Client: The target is a DUF2969 domain-containing protein, with this sequence: MSKKDKKIEIQILDAQVTVNGTKVDGYQLVIGKKIVGQIAELDSKFAVIKGEQVSGFYKNLDQAMGNIIEEYNLNR

The starting binder is a nanobody: QGQLVESGGGLVQPGGSLRLSCADAGSTSSIIMMAWYRQAPGKERELVARILSDGDIGYADFVKGRFTISRDNAKSTLYLQMNSLKPEDTAMYYCARLVINNRRAELYWGQGTRVTVSA

Structure prediction before any mutation:
Amino acid sequence: MSKKDKKIEIQILDAQVTVNGTKVDGYQLVIGKKIVGQIAELDSKFAVIKGEQVSGFYKNLDQAMGNIIEEYNLNR
Amino acid sequence: QGQLVESGGGLVQPGGSLRLSCADAGSTSSIIMMAWYRQAPGKERELVARILSDGDIGYADFVKGRFTISRDNAKSTLYLQMNSLKPEDTAMYYCARLVINNRRAELYWGQGTRVTVSA
């Protein structure tokens, strides 16, 4: 057991994401039952959302997810 | 899946350098991020540096130009060049790989390599 790589699974769910008070199509990243990040589809880009505000724009979903996961604390 | 094997850690004096390596035998075309994390005793694990699939590189603020992440695709090996090391860099360093498969992302990491910076 301790000889194998550790793994965390993240679910990627379609969701309505609030951006500056407006609901926009997007995604929630979920570990277990906890939402760990949100991404909004805005004008052909993928926006990482923190506190209803755009934190950054990315060309595709994979890059936006990478940003969210890079900040995830592996202690959980 | 495969295994991430970190190496290159050790004991070094302040101001010294180390080069960490991570062999990734389980490379896939679905890799979206590779990264180095670290965890000091009694602290939460934190990001040090990462490379996205498009080559975009990011560093934590505390790095301040002292570390350089790189990848050798031919050897499927991730590196972290660590210069100007400080005692607060003492930690276990982990290599991580983020992959995606049909609406599920999986973050893998290895057992780590220890870095100790002490006079």
């Amino acid at each position: 057991m301790s000889k194998k790589d550790k793994k965390i699974e993240i679910q990627i769910l379609d969701a309505q994401v609030t951006v500056n008070g407006t609901k926009v199509d997007g995604y929630q990243l979920v570990i277990g039952k906890k939402i760990v990040g949100q991404i909004a589809e805005l004008d052909s880009k993928f926006a990482v959302i923190k506190g209803e505000q755009v934190s950054g724009f990315y060309k595709n979903l994979d890059q936006a997810m990478g940003n969210i996961i890079e900040e995830y604390n592996l202690n959980r | 899946q495969g295994q991430l094997v970190e190496s290159g850690g050790g004991l070094v004096q302040p101001g010294g350098s180390l080069r960490l390596s991570c062999a990734d035998a389980g490379s896939t075309s679905s890799i979206i991020m590779m990264a180095w994390y670290r965890q000091a005793p009694g602290k939460e694990r934190e990001l040090v540096a990462r490379i996205l699939s498009d080559g975009d590189i990011g560093y934590a603020d505390f790095v301040k130009g002292r570390f350089t992440i790189s990848r050798d695709n031919a050897k499927s090996t991730l590196y972290l060049q660590m210069n100007s090391l400080k005692p607060e860099d003492t930690a276990m360093y982990y290599c991580a790989r983020l992959v995606i498969n049909n609406r599920r992302a999986e973050l893998y990491w290895g057992q780590g390599t220890r870095v100790t910076v002490s006079a």

Where do they meet?

Consultant: The binder's CDR3 runs alongside a target strand, pairing backbone to backbone with target I8, I10 and I12. CDR1, CDR2 and part of the framework cover the target's helical stretch from D62 to N75, which mixes hydrophobic M65, I69 and L74 with acidic D62 and E70. Numbering is sequential along each chain, with no antibody scheme. All structures and effects on binding here are model predictions, untested by any assay.

Client: What does R104F+E106R do in the binder's CDR3?

Consultant: It ranks about the same as the start, which stays the best design so far. F104 gives up the salt bridge to target E9 and rests against E9 and Q11. R106 takes over that bridge, but faces target K7 with a like charge where E106 pairs with it. Gains and losses may cancel.

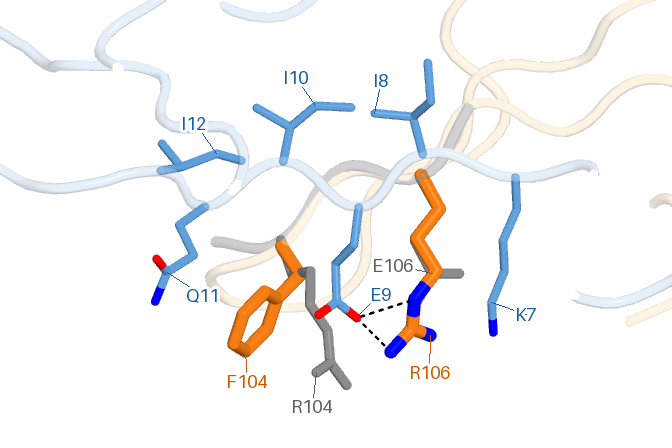
R104F+E106R beside target K7, E9 and Q11, with old side chains gray, new ones orange and target residues blue. Here and below, any dashes link polar atoms that lie close in one sampled model; the description keeps to bonds found in a majority of the models.

Client: And E106R with a CDR2 change, as D54I+E106R?

Consultant: That design ranks far worse. In the start, binder D54 touches target Q63 and E106 pairs with target K7; the variant has no reliable placement to compare. Since the previous design tolerates E106R, suspicion falls on D54I, though the combination could be responsible.

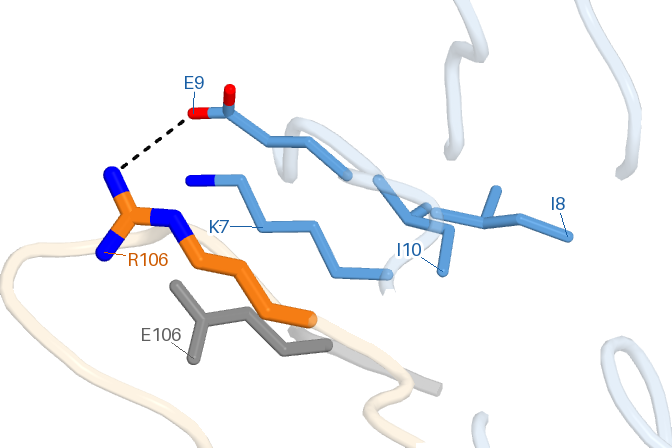
E106R with the target strand from K7 to I10.

Client: How about D54E+R104T?

Consultant: The ranking is essentially unchanged, so the start stays. The longer E54 hydrogen-bonds to target N60 instead of touching Q63. T104 still lies against target E9 without the salt bridge, which suggests that this charge pair is dispensable.

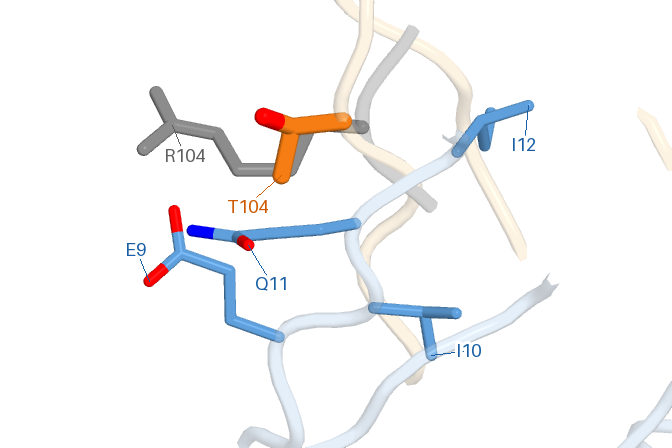
R104T opposite target E9, I10, Q11 and I12.

Client: What happens with M33K+I100Y?

Consultant: It ranks worse than the start. M33 in CDR1 lies on target G66 and E70, and I100 in CDR3 meets target I12 and M65. The new contacts are unknown because the complex is uncertain. Either a charge against the helix or a bulky ring in that hydrophobic patch might be the trouble.

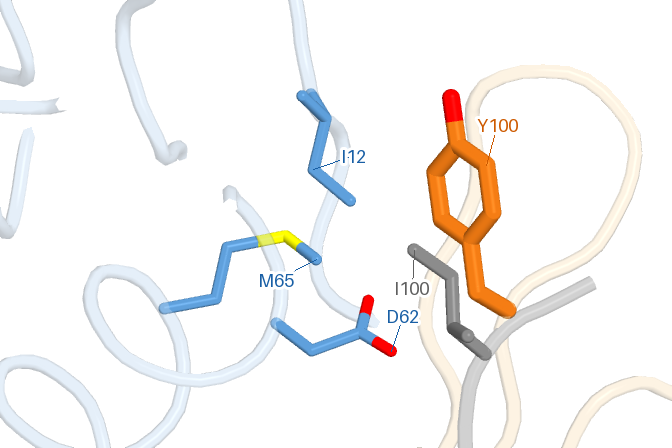
I100Y near target I12, D62 and M65.

Client: What about E106T alone?

Consultant: It comes out level with the start and is not kept. T106 still touches target K7, losing both the salt bridge to it and the like-charge approach to target E9. An attraction and a repulsion disappear together, plausibly with little net effect.

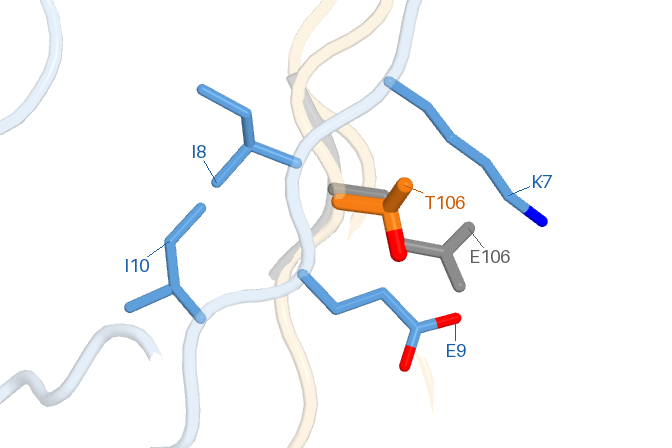
E106T alongside target K7, I8, E9 and I10.

Client: And R50H+D54Q, both in CDR2?

Consultant: This pair ranks far worse. Binder R50 forms a salt bridge with target E70 in the start, while D54 touches target Q63. Histidine is shorter and mostly uncharged, so losing that bridge is a reasonable guess, but the variant cannot be placed with confidence and neither change is isolated.

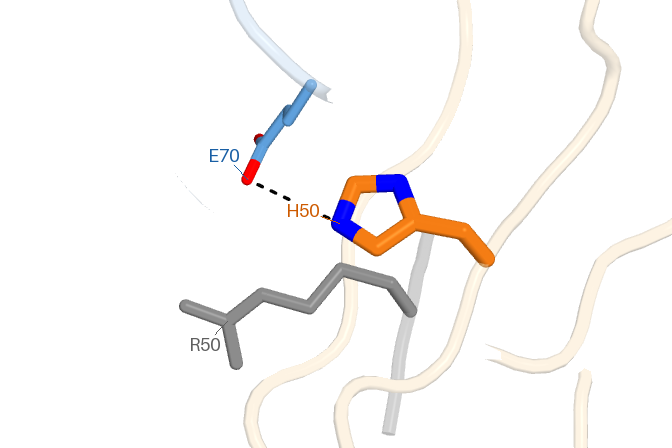
R50H with target E70.

Client: How does A105L fare in CDR3?

Consultant: It ranks far better and becomes the best design so far. A105 makes a backbone hydrogen bond with target I10 and touches only that residue. Leucine keeps both contacts and also reaches target I12, L29 and M65. It apparently fills a hydrophobic hollow between strand and helix, outweighing the contacts lost at binder L52, D54 and I100.

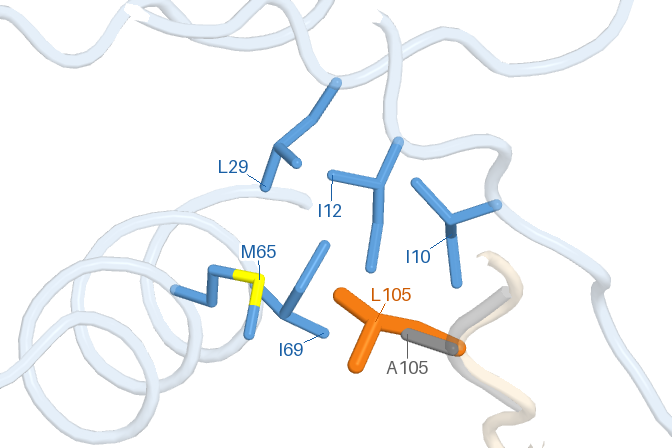
A105L among target I10, I12, L29, M65 and I69.

Client: With L105 carried forward, what does I32K do in CDR1?

Consultant: The design ranks far worse. I32 touches target D62, and lysine adds a salt bridge there. Elsewhere, however, binder M33 loses target E70, binder I100 loses target I12, and binder L105 loses target L29. The new charge pair seems to come at the expense of more valuable packing.

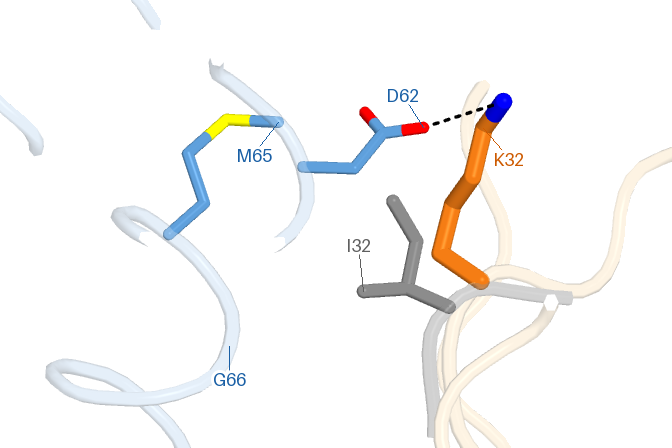
I32K by target D62, M65 and G66.

Client: And L107V, further along CDR3?

Consultant: Against the A105L design, it ranks far worse. The backbone hydrogen bond to target I8 survives, but valine touches target L74 in place of I69. Leucine's extra reach probably matters for tying the paired strand to that part of the helix.

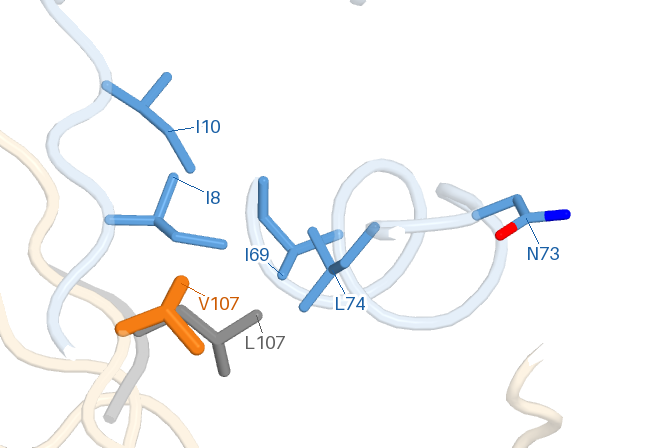
L107V amid target I8, I10, I69 and L74.

Client: What comes of R50Y+R104I?

Consultant: It ranks worse. Y50 still leans on target E70 but cannot form the salt bridge, while I104 touches target E9 much as R104 does in the best design so far. The missing charge at binder position 50 is the likelier cause, although the changes come together.

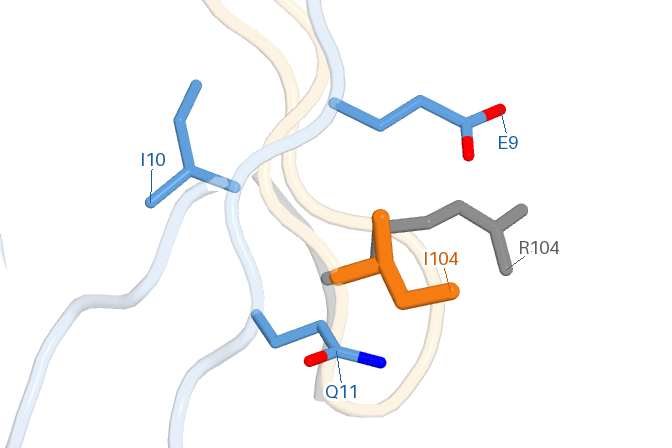
R104I facing target E9, I10 and Q11.

Client: What about S30N in CDR1?

Consultant: There is no real difference in rank, and the A105L design stays. Neither serine nor asparagine makes a lasting contact with the target, so this exchange of small polar residues seems to leave the interface alone.

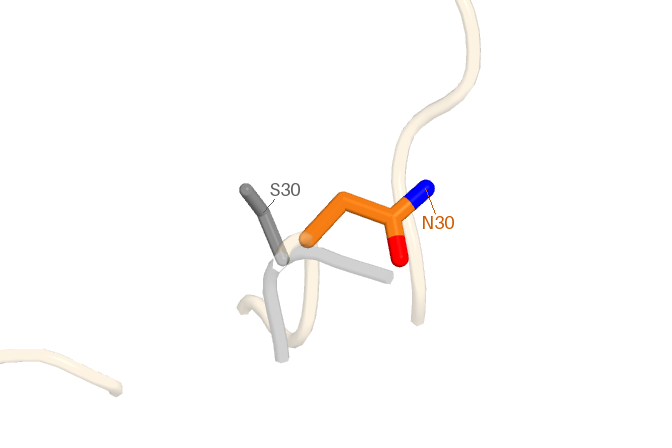
S30N, with no target residue near enough to be drawn.

Client: And I100W+L107Y?

Consultant: That ranks far worse. Binder I100 rests on target I12, and L107 meets target I69 while its backbone pairs with I8. With the aromatic replacements, no dependable arrangement emerges. The rings may be too large for these spaces, but their separate effects are unknown.

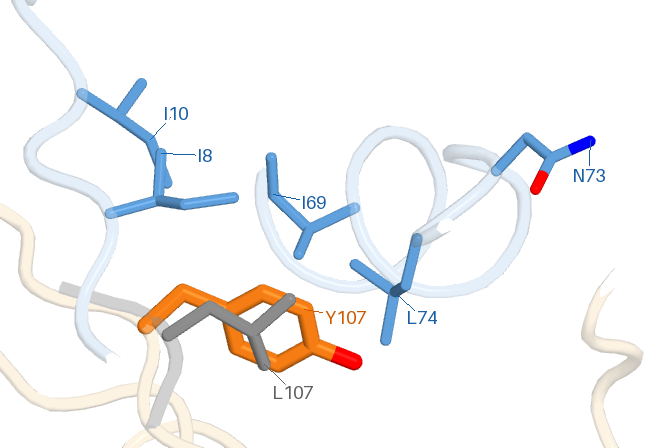
L107Y with target I8, I10, I69, N73 and L74.

Client: How does R97K do, at the base of CDR3?

Consultant: It ranks about equal and is not carried forward. Neither side chain holds a steady contact with the target, and the positive charge is preserved. Binder M33 picks up a contact with target G66, without evident benefit.

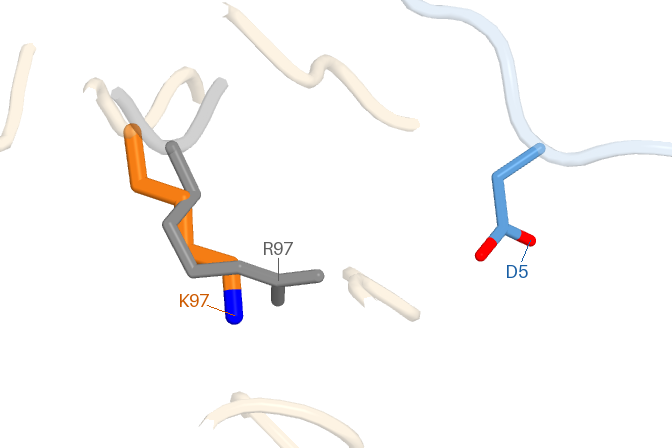
R97K and target D5.

Client: What happens with L107R?

Consultant: It ranks far worse than the A105L design. Leucine sits against target I69, with its backbone bonded to target I8, whereas the arginine variant has no trustworthy position on the target. A long, charged side chain probably fits poorly among these hydrophobic residues. Taken with valine and tyrosine, it suggests that both size and hydrophobic character matter here.

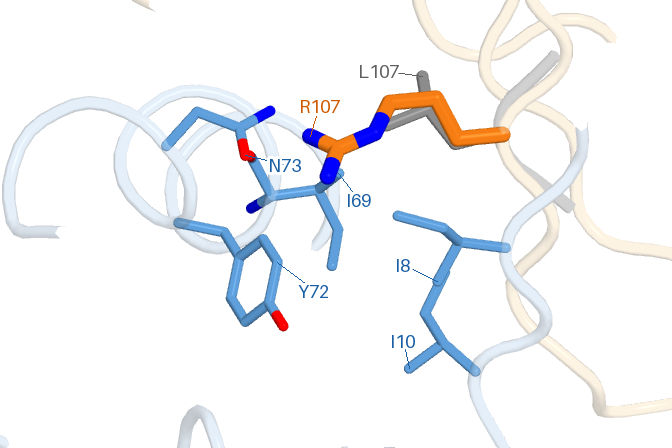
L107R laid onto the earlier design's pose, with target I8, I10, I69, Y72 and N73.

Client: What does S30R give?

Consultant: A design that ranks better, so R30 joins L105 in the best design so far. Where serine has no steady partner, arginine forms a salt bridge with target D62; binder Q39 also gains a hydrogen bond to target N75. As asparagine makes no difference here, length and charge probably count. Unlike K32, R30 reaches D62 without costing other contacts.

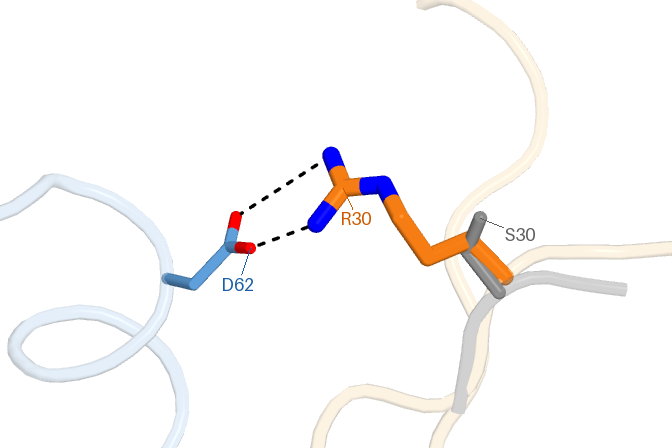
S30R and target D62.

Client: On that background, what about M33F+R104T?

Consultant: It ranks better, and both changes are kept. M33 touches only target E70 at this stage, whereas F33 spreads over G66, I69 and E70. Glycine has no side chain, so the helix plausibly has room for a flat ring there. T104 stays against target E9 and trades the salt bridge for a hydrogen bond to Q11; threonine also suits strands. Either change could contribute.

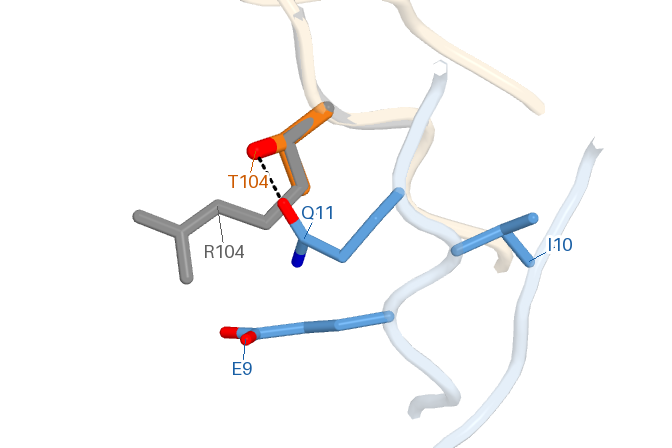
R104T across from target E9, I10 and Q11.

Client: How does F33T+R103L compare with that?

Consultant: It ranks far worse, so F33 and R103 stay. Threonine only grazes target G66 and lets go of I69 and E70. In CDR3, L103 keeps the backbone pairing with target I12, but lacks arginine's additional hydrogen bond to that backbone and its salt bridge with target D14. Binder T104 also loses its bond to target Q11. Helix and strand both lose contacts, so neither change can take the blame alone.

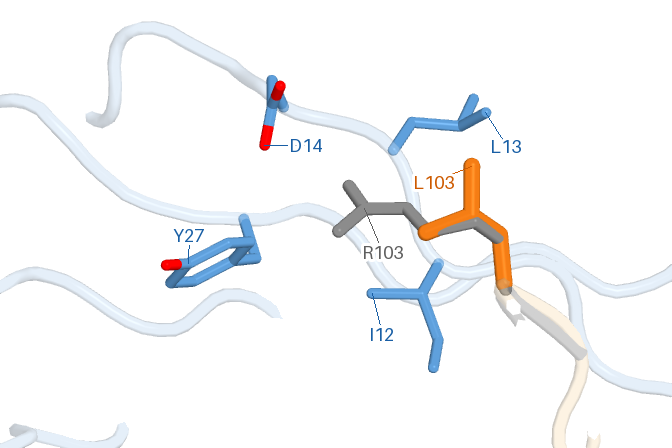
R103L near target I12, L13, D14 and Y27.

Client: And L98T+E106T, both in CDR3?

Consultant: This design ranks better, and both changes are carried forward. T98 touches target I69, as leucine does. E106 by now has only a like-charge approach to target E9; T106 removes it and rests on target K7. Relief of that repulsion may help, although E106T alone makes no difference in the start. Contacts shift in both directions elsewhere, with binder I32 gaining target M65 and binder L107 losing target L74, and they do not settle which change matters.

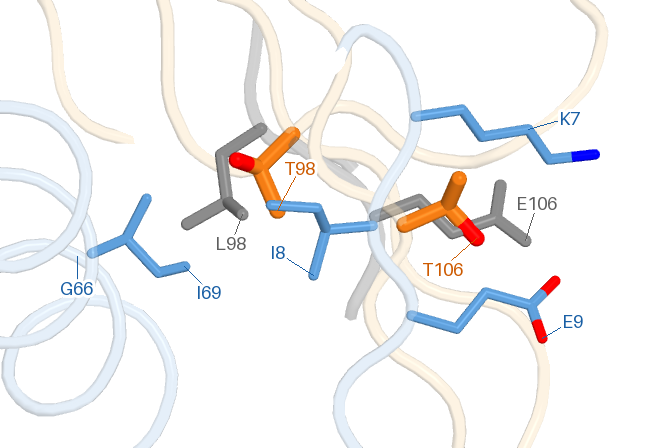
L98T+E106T with target K7, I8, E9, G66 and I69.

Client: Which design is best overall?

Consultant: That last one, which carries S30R+M33F+L98T+R104T+A105L+E106T. It ranks far better than the start, and its interface is predicted with confidence. Its sequence is: QGQLVESGGGLVQPGGSLRLSCADAGSTSRIIFMAWYRQAPGKERELVARILSDGDIGYADFVKGRFTISRDNAKSTLYLQMNSLKPEDTAMYYCARTVINNRTLTLYWGQGTRVTVSA

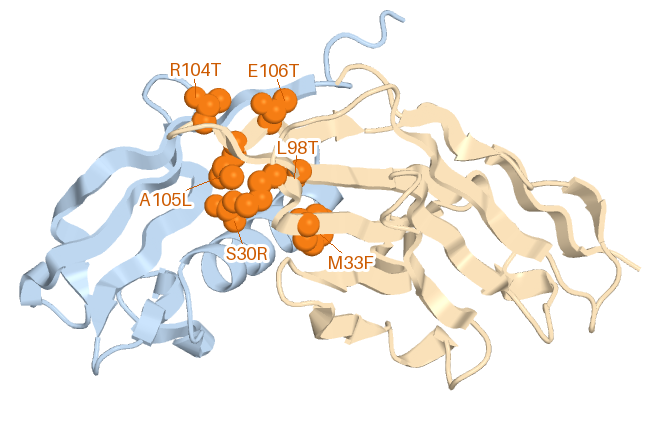
The whole final complex, with the target pale blue, the binder pale orange and the side chains that differ from the start as orange spheres.

Client: What does this target want from a binder?

Consultant: The predictions favor a CDR3 that pairs with the target strand, through the backbones of binder positions 103, 105 and 107, and sets hydrophobic side chains between that strand and the helix. Leucine at 105 gives the clearest single gain, reaching target I10, I12, L29 and M65. Leucine is also preferred at 107, against target I69, with binder I100 covering target I12. Along the helix, the best design lays binder F33 over target G66, I69 and E70.

Around this core, they favor arginines facing the target's acidic residues: binder R30 with D62, R50 with E70 and R103 with D14, though only R30 is supported by a single change. Binder positions 104 and 106 look more tolerant, and threonine suits both.

The changes to avoid are valine or arginine at 107 and lysine at 32, even with its extra salt bridge. Paired changes also argue, less directly, against large rings at 100 and 107, lysine or threonine at 33, and removing the charge at 50, 54 or 103. In these predictions, a new charge pair seems to help when it leaves the hydrophobic packing intact.